Scientist: The target is protein-L-isoaspartate O-methyltransferase from a Gemmatimonadota bacterium: MANRLVEDPAFVSYRRKLIERIANRGVEELDILELFDKVPRHLFIPDGSKARSYEDVALPIGYGQTASQPSLQALYLSLLRPTLDETVLEIGTGCGFLTAILSLTAERVYSVERIRELSKSARKRLDDLSINNVALMVGDGSIGWRRYSPFDVIIVSAASPIVPPALIDQLANGGRMLIPVGSHKKQELILVTKKKGEVVQQVAHPECTFVPLIGEFGWNGNLNQGRRTT

The starting nanobody, numbered sequentially, is: QVQLVESGGGLVQAEGSLRLSCLVSGDISSNSFMGWYRQAPGKQREFVARIAGRLGNIYADSVRGRFTISKDNSKKTLYLQMGSLQPEDTAVYYCRLNDDGKYWGQGTQVTVSS

Predicted complex (target, then binder):
């Protein structure tokens, strides 16, 4: 039987203040705010940045990667609204914080991380919390995870020059995806929806800054493909 | 190969209680999850409850506060304690182990009379 987590009261207090800031920034859904209250972000942040865990900013997690700004992660959830009967593909496991939040919202989470060391650390943190509806893979996130497709929700935490066609193919009918698209200097958050085989893309947020999605259908994989689309 | 056997269903009056059990046989990976689903006549199978580790268990809104999920690892058994039962809880209840999405039990009927 998994025990309830016992936490330092100071971190609980800081987390409550972050939740208030997320609400003030426009994500007011109580069920979403409860997810951020349940998941102890400080356990996912490396020691060097742990004191800053509940600031509403992106934080370094090593290997040139970041844990995304909490209010942006809350926006993802408000736009995607996974349900407990749905499956989620996450591209960019990172430290595992959003992965843990997603595990509370969906039946199953499949998460792909390019960097082996990050994936191993995330696996350990998830196991320490006895989170058992998450599968992790080290690999090229731009090609998705075809074995478990289709996915009802796809969430991408790294910027791509285009929406990867493999991710569109793996999106279920009635499914939705959020992905940052653009150059290092100018990125937009794109909501992709699929209905009866038709794919619609719309700008969900006009500006964002994410690390690059490295892979066959992202950066540094098939560079001519990216240049052709811009 | 994993098998799941549900038991503990039956007929109960409204406001009554039942305890469902799901015995798991065979090998289980450490990354498998276990939960309960139900299917009322003419409706789609819906989520009821899931073990969610140290962050607390997950319940469908319709059962929150009335149902309690638990697991006994030594007995390889998943439980669903159902209280304050209502006629809308009438369904076949299924145990699920999600290891590649392949494992359901045969189901146990719960009928709540008004």
């Amino acid at each position: 039987m998994a025990n309830r987590l016992v936490e330092d009261p100071a971190f609980v207090s800081y987390r409550r203040k972050l939740i208030e800031r997320i609400a003030n920034r426009g994500v007011e859904e109580l069920d979403i705010l409860e997810l951020f209250d349940k998941v102890p972000r400080h356990l996912f942040i490396p020691d060097g940045s742990k004191a800053r865990s509940y600031e509403d900013v992106a934080l370094p997690i090593g290997y040139g990667q970041t844990a995304s700004q909490p209010s942006l992660q809350a926006l993802y959830l408000s736009l995607l609204r996974p349900t407990l009967d749905e499956t989620v593909l996450e591209i960019g496991t990172g430290c595992g914080f959003l992965t843990a939040i997603l595990s509370l919202t969906a039946e199953r989470v499949y998460s792909v991380e390019r960097i082996r060391e990050l994936s191993k650390s995330a696996r350990k943190r998830l196991d320490d919390l006895s989170i058992n509806n998450v599968a992790l893979m080290v690999g090229d996130g731009s090609i998705g995870w075809r074995r478990y497709s289709p996915f009802d929700v796809i969430i991408v935490s790294a910027a791509s020059p285009i929406v990867p066609p493999a991710l569109i193919d793996q999106l279920a009918n009635g499914g939705r995806m959020l992905i940052p698209v653009g150059s290092h200097k100018k990125q937009e958050l794109i909501l992709v929806t699929k209905k009866k085989g038709e794919v619609v893309q719309q700008v969900a947020h006009p500006e964002c800054t994410f690390v690059p999605l490295i892979g066959e259908f992202g950066w540094n994989g098939n560079l001519n493909q990216g240049r052709r689309t811009t | 190969q994993v098998q799941l056997v549900e038991s503990g269903g039956g007929l109960v009056q409204a406001e009554g209680s039942l305890r469902l059990s799901c015995l798991v046989s065979g090998d289980i990976s450490s990354n498998s999850f276990m939960g309960w689903y139900r299917q009322a006549p003419g409706k789609q199978r819906e989520f009821v409850a899931r073990i969610a580790g140290r962050l607390g268990n997950i319940y469908a809104d319709s059962v929150r506060g009335r149902f309690t999920i638990s697991k006994d690892n030594s007995k390889k058994t998943l439980y669903l304690q159902m209280g304050s039962l209502q006629p809308e809880d009438t369904a076949v209840y299924y145990c699920r182990l999600n290891d590649d999405g392949k494992y359901w039990g045969q189901g146990t009927q719960v009928t709540v009379s008004s």

Colleague: Every structure and binding effect here is a prediction, not a measurement.

Scientist: In which direction does the first candidate, N31D, push binding?

Colleague: Nowhere; predicted binding stays put. The binder's Asn31, in CDR1, only grazes target Asp127 and Asn132. Asp31 hydrogen-bonds to Asn132 through its backbone, but the added charge finds no partner. The starting design remains our template, the best design so far.

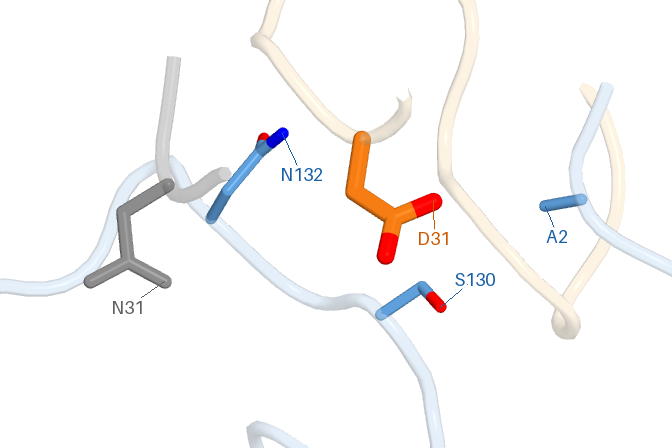
N31D near target Ala2, Ser130 and Asn132, with the old binder overlaid on the new pose, the old side chain gray, the new orange and the target's residues blue. Throughout, dashed lines are the polar contacts of just the one model drawn; the text goes by what most predictions agree on, which may be fewer bonds.

Scientist: Does R54S leave the target bound more firmly than the template does?

Colleague: No, less firmly, by prediction. The binder's Arg54, in CDR2, hydrogen-bonds to the backbone of target Asn3 and Asp128, and meets Leu129 through both packing and a backbone-to-backbone bond. With serine, no reliable pose emerges. It may be too short to replace those side-chain contacts.

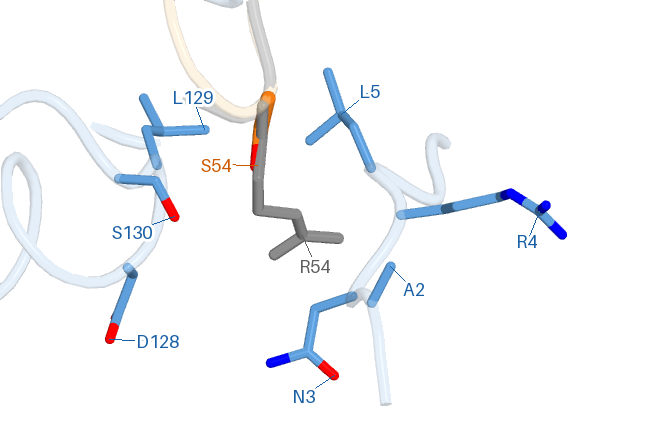
R54S beside target Asn3, Asp128 and Leu129.

Scientist: Does the R54I candidate bind more tightly than the template?

Colleague: No; expected binding is weaker, and the pose is again uncertain. Isoleucine cannot donate arginine's side-chain hydrogen bonds, and its branching near the backbone may fit poorly here. Arg54 stays.

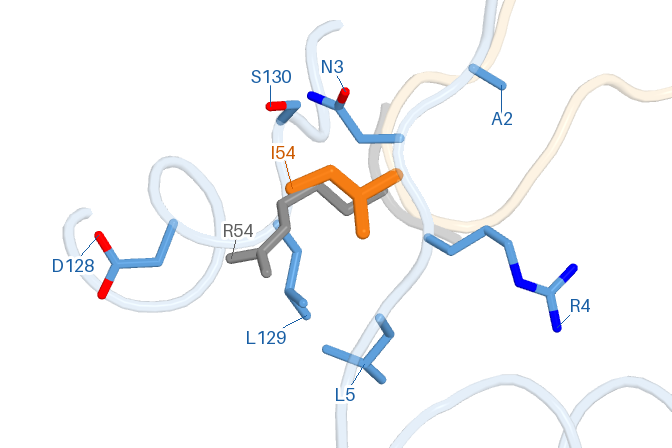
R54I with target Asn3, Asp128 and Leu129.

Scientist: Up, down or flat: how does L55Y affect binding?

Colleague: Far down, as modelled. The binder's Leu55, in CDR2, nestles against target Leu104, Leu129 and Ile131. The tyrosine candidate has no dependable placement, so I can only infer that its larger ring and polar hydroxyl suit this hydrophobic patch badly.

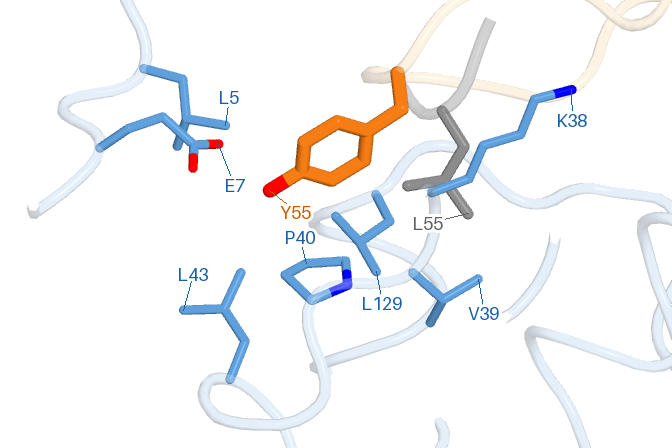
L55Y among target Leu5, Val39, Pro40 and Leu129.

Scientist: Compare G53E with the template: which binds more tightly?

Colleague: Neither; they look equivalent in the predictions. Gly53, in CDR2, brushes target Leu129 and Ser130, whereas glutamate hydrogen-bonds to Asn3. The binder's Arg54 gains contacts with target Arg4, Leu5 and Ser130 but loses its backbone bond to Leu129, and the binder's Asn98 loses one to target Arg108. These changes may cancel, and the template is unchanged.

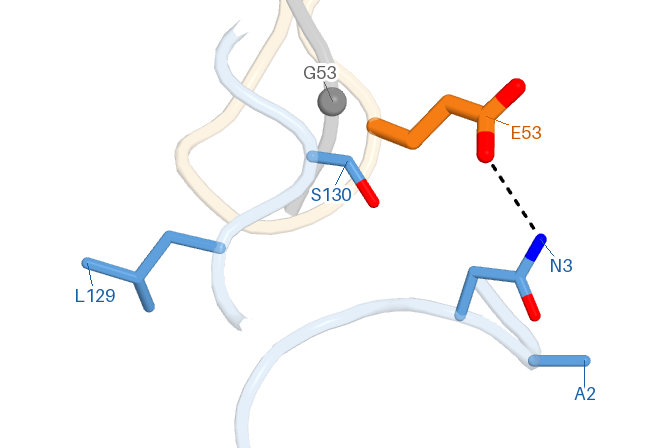
G53E near target Asn3, Leu129 and Ser130.

Scientist: After A52H, does the binder hold the target more or less avidly?

Colleague: Much less avidly, the predictions suggest. Ala52, in CDR2, lightly touches target Leu104, Leu129 and Ser130. Histidine yields no trustworthy pose, perhaps because its ring needs more room than the methyl group occupies.

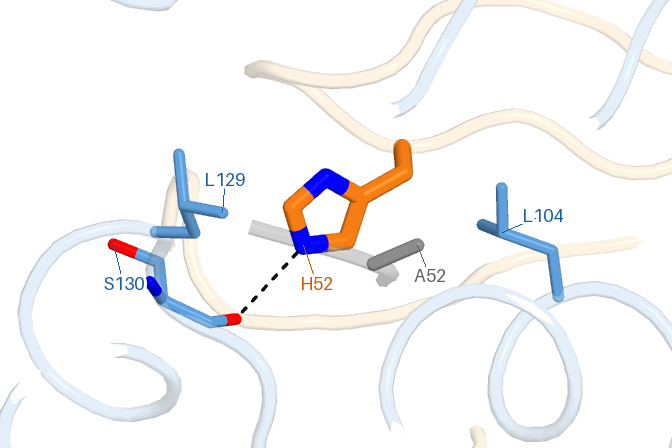
A52H facing target Leu104, Leu129 and Ser130.

Scientist: Which way does R54K move binding?

Colleague: Computed binding barely moves. Lysine loses arginine's bond to target Asn3, but keeps the hydrogen bond to Asp128's backbone and both the packing and backbone bond with Leu129. It also rests against Asp128. A long, positively tipped chain seems an adequate substitute, though the template keeps arginine.

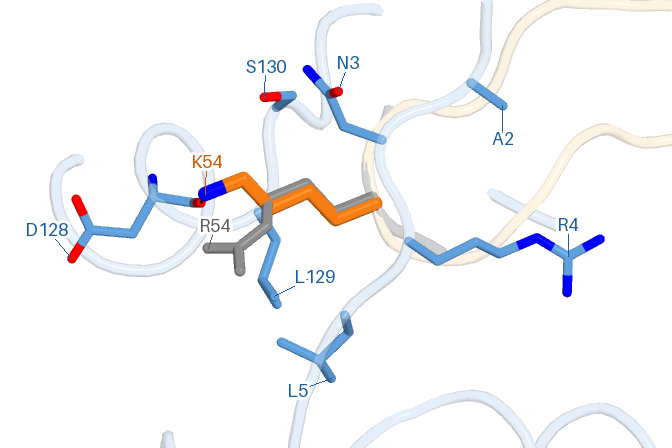
R54K alongside target Asn3, Asp128 and Leu129.

Scientist: I'm curious whether I58V gives a firmer hold than the template.

Colleague: Yes, a firmer one is predicted. Ile58, in CDR2, lies against target Leu84 and Leu104, while valine, one carbon smaller, keeps only Leu84. The contacts don't explain the gain. This candidate becomes the template.

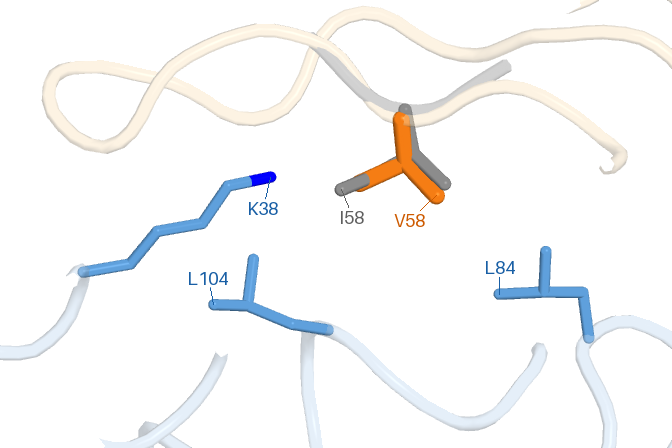
I58V near target Lys38, Leu84 and Leu104.

Scientist: Does R54L bind more tightly than this template?

Colleague: No; modelled binding is weaker. Leucine keeps the backbone bond with target Leu129, packs against Asn3, Leu5 and Leu129 as arginine does, and also touches Arg4. It gives up the side-chain hydrogen bonds to Asn3 and Asp128, which may cost something in this setting. Arg54 stays.

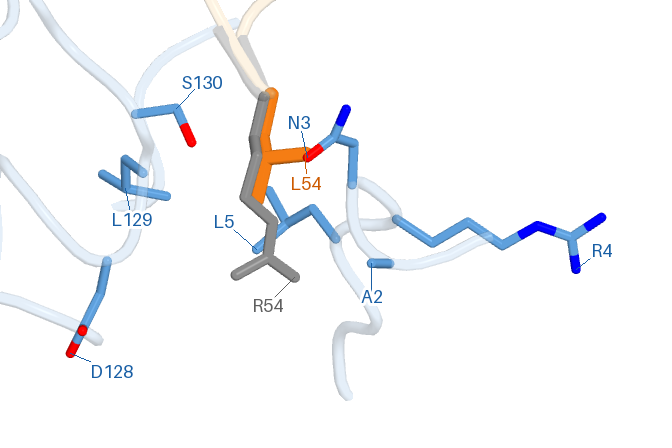
R54L among target Asn3, Arg4, Leu5, Asp128 and Leu129.

Scientist: Is binding up, down or flat with N98D?

Colleague: Sharply up, by prediction. In the current template, Asn98 of CDR3 hardly meets target Arg108, which sits on a strand. Aspartate packs against it and forms a salt bridge. Having nearly the same shape as asparagine, it probably helps through its charge.

Elsewhere, the binder's Asn31 gains packing with target Ser130, Ile51 a backbone bond to Asn132, and Arg96 packing with Glu107, while the binder's Tyr37 loses its bond to Glu107. The template now carries I58V and N98D.

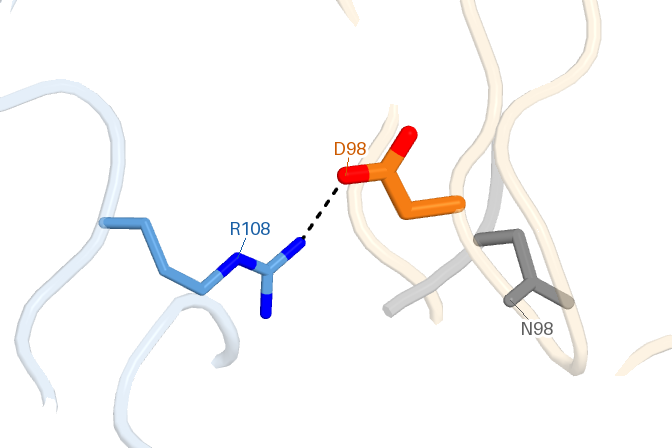
N98D beside target Arg108.

Scientist: Set R54L against this new template: which binds more tightly?

Colleague: Neither; their predicted binding is about equal. Here Arg54's side chain bonds to target Asp128's backbone and packs against Leu5 and Leu129. Leucine packs against Asn3 and Leu129 instead, preserving the backbone bond with Leu129. Arginine already lacks its Asn3 bond in this template, so there may be less to lose. The same mutation can evidently fare differently in another background. Arg54 is retained.

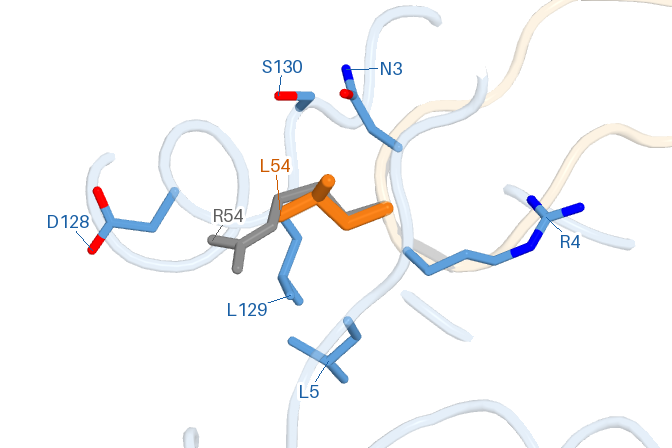
R54L in the Asp98 template, near target Asn3, Leu5, Asp128 and Leu129.

Scientist: Is the target held more or less avidly after K102N?

Colleague: Less avidly, it seems from the predictions. Lys102, in CDR3, forms a salt bridge with Glu107 on a target loop; the shorter, neutral asparagine makes no lasting contact. The binder's Arg96 also stops packing against Glu107, although its Tyr37 regains a hydrogen bond there. The lost charge pairing is the likely cost, so Lys102 stays.

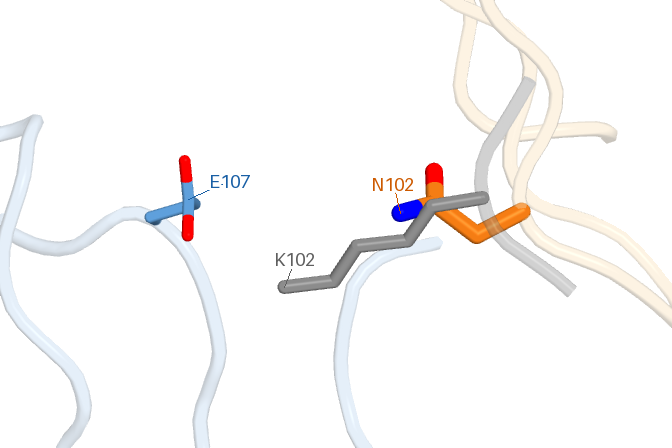
K102N near target Glu107.

Scientist: In which direction does R96K push binding?

Colleague: Downward, as computed. Arg96, in CDR3, both packs against and salt-bridges target Glu107, despite lying near the like-charged Arg108. Lysine keeps only the bridge. The binder's Tyr37 bonds to Glu107 again, but Lys102 loses its bridge there, Ile51 its bond to target Asn132, and Leu55 its contact with target Val39. Arginine's broad, flat tip may support this arrangement in a way charge alone cannot, and it stays.

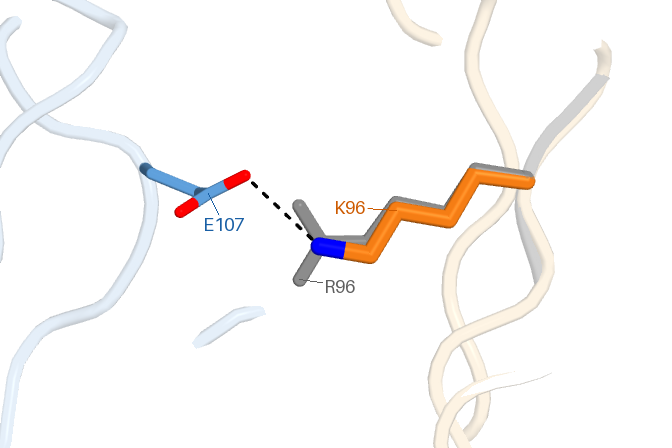
R96K next to target Glu107.

Scientist: Does S32P leave the target more firmly bound?

Colleague: Yes, more firmly, in the model. Ser32, in CDR1, hydrogen-bonds through its backbone to target Asn132, and proline does likewise. The binder's Asn31 trades packing with target Ser130 for hydrogen bonds to Ser130's backbone and to Asn132. Meanwhile, the binder's Leu55 and Val58 lose contact with target Val39 and Leu104, respectively. Proline restricts the backbone, so it may hold the loop in a favorable shape. S32P joins the template.

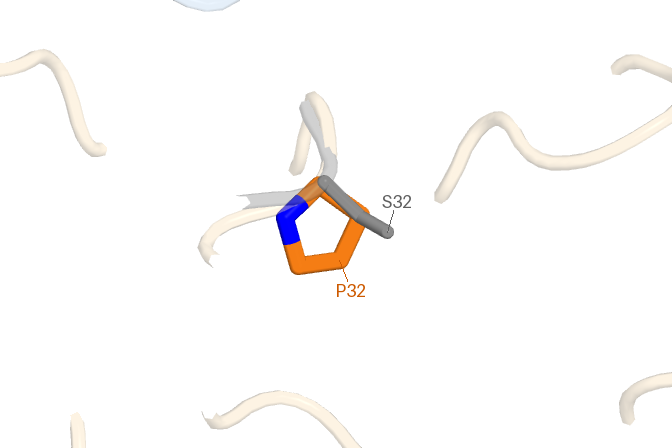
S32P, with no target residue close enough to be drawn.

Scientist: Does the D98Y candidate bind more tightly than the template?

Colleague: No; predicted binding is weaker. Tyrosine still lies against target Arg108 but cannot form aspartate's salt bridge. At target Glu107, the binder's Arg96 loses its packing and Lys102 its bridge, while Tyr37 regains its bond. With both neutral residues trailing aspartate, negative charge appears to be what matters here.

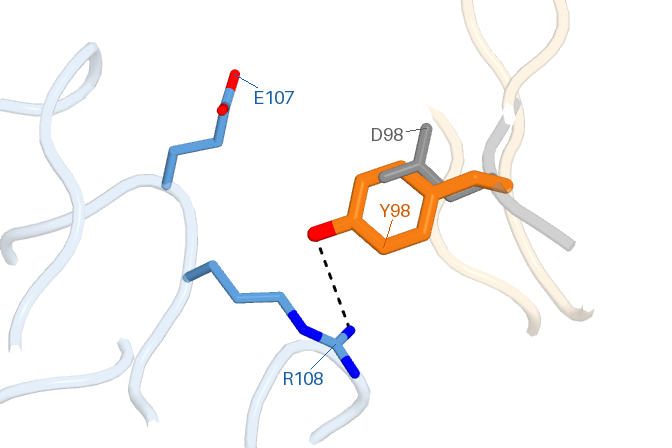
D98Y beside target Glu107 and Arg108.

Scientist: Which design is best overall?

Colleague: The one carrying S32P, I58V and N98D. It is predicted to bind far better than the start, with a confidently modelled interface: QVQLVESGGGLVQAEGSLRLSCLVSGDISSNPFMGWYRQAPGKQREFVARIAGRLGNVYADSVRGRFTISKDNSKKTLYLQMGSLQPEDTAVYYCRLDDDGKYWGQGTQVTVSS

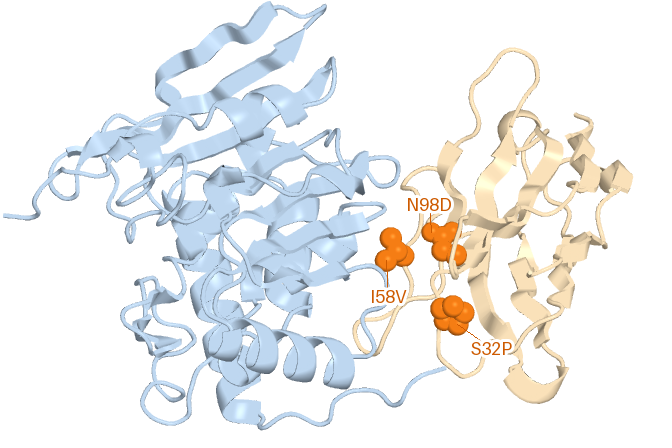
The whole final complex, with the target pale blue, the binder pale orange and side chains that differ from the start as orange spheres.

Scientist: So what does this target want from a binder?

Colleague: The predictions favor complementary charges at its Glu107 and Arg108: binder Arg96 and Lys102 for the glutamate, and Asp98 for the arginine. They favor compact hydrophobic groups near target Leu104 and Leu84, namely binder Leu55 and Val58, with a small residue at 52. Proline at binder position 32 suits the loop that hydrogen-bonds to target Ser130 and Asn132. At binder position 54, arginine or lysine serves target Asp128 and Leu129, while leucine's tolerance depends on the background.

The binder's Phe33, Phe47 and Arg50 also contact the target, though no candidate tests them. The predictions argue against bulky rings at 52 and 55, serine or isoleucine at 54, lysine at 96, and removing the charge at 98 or 102.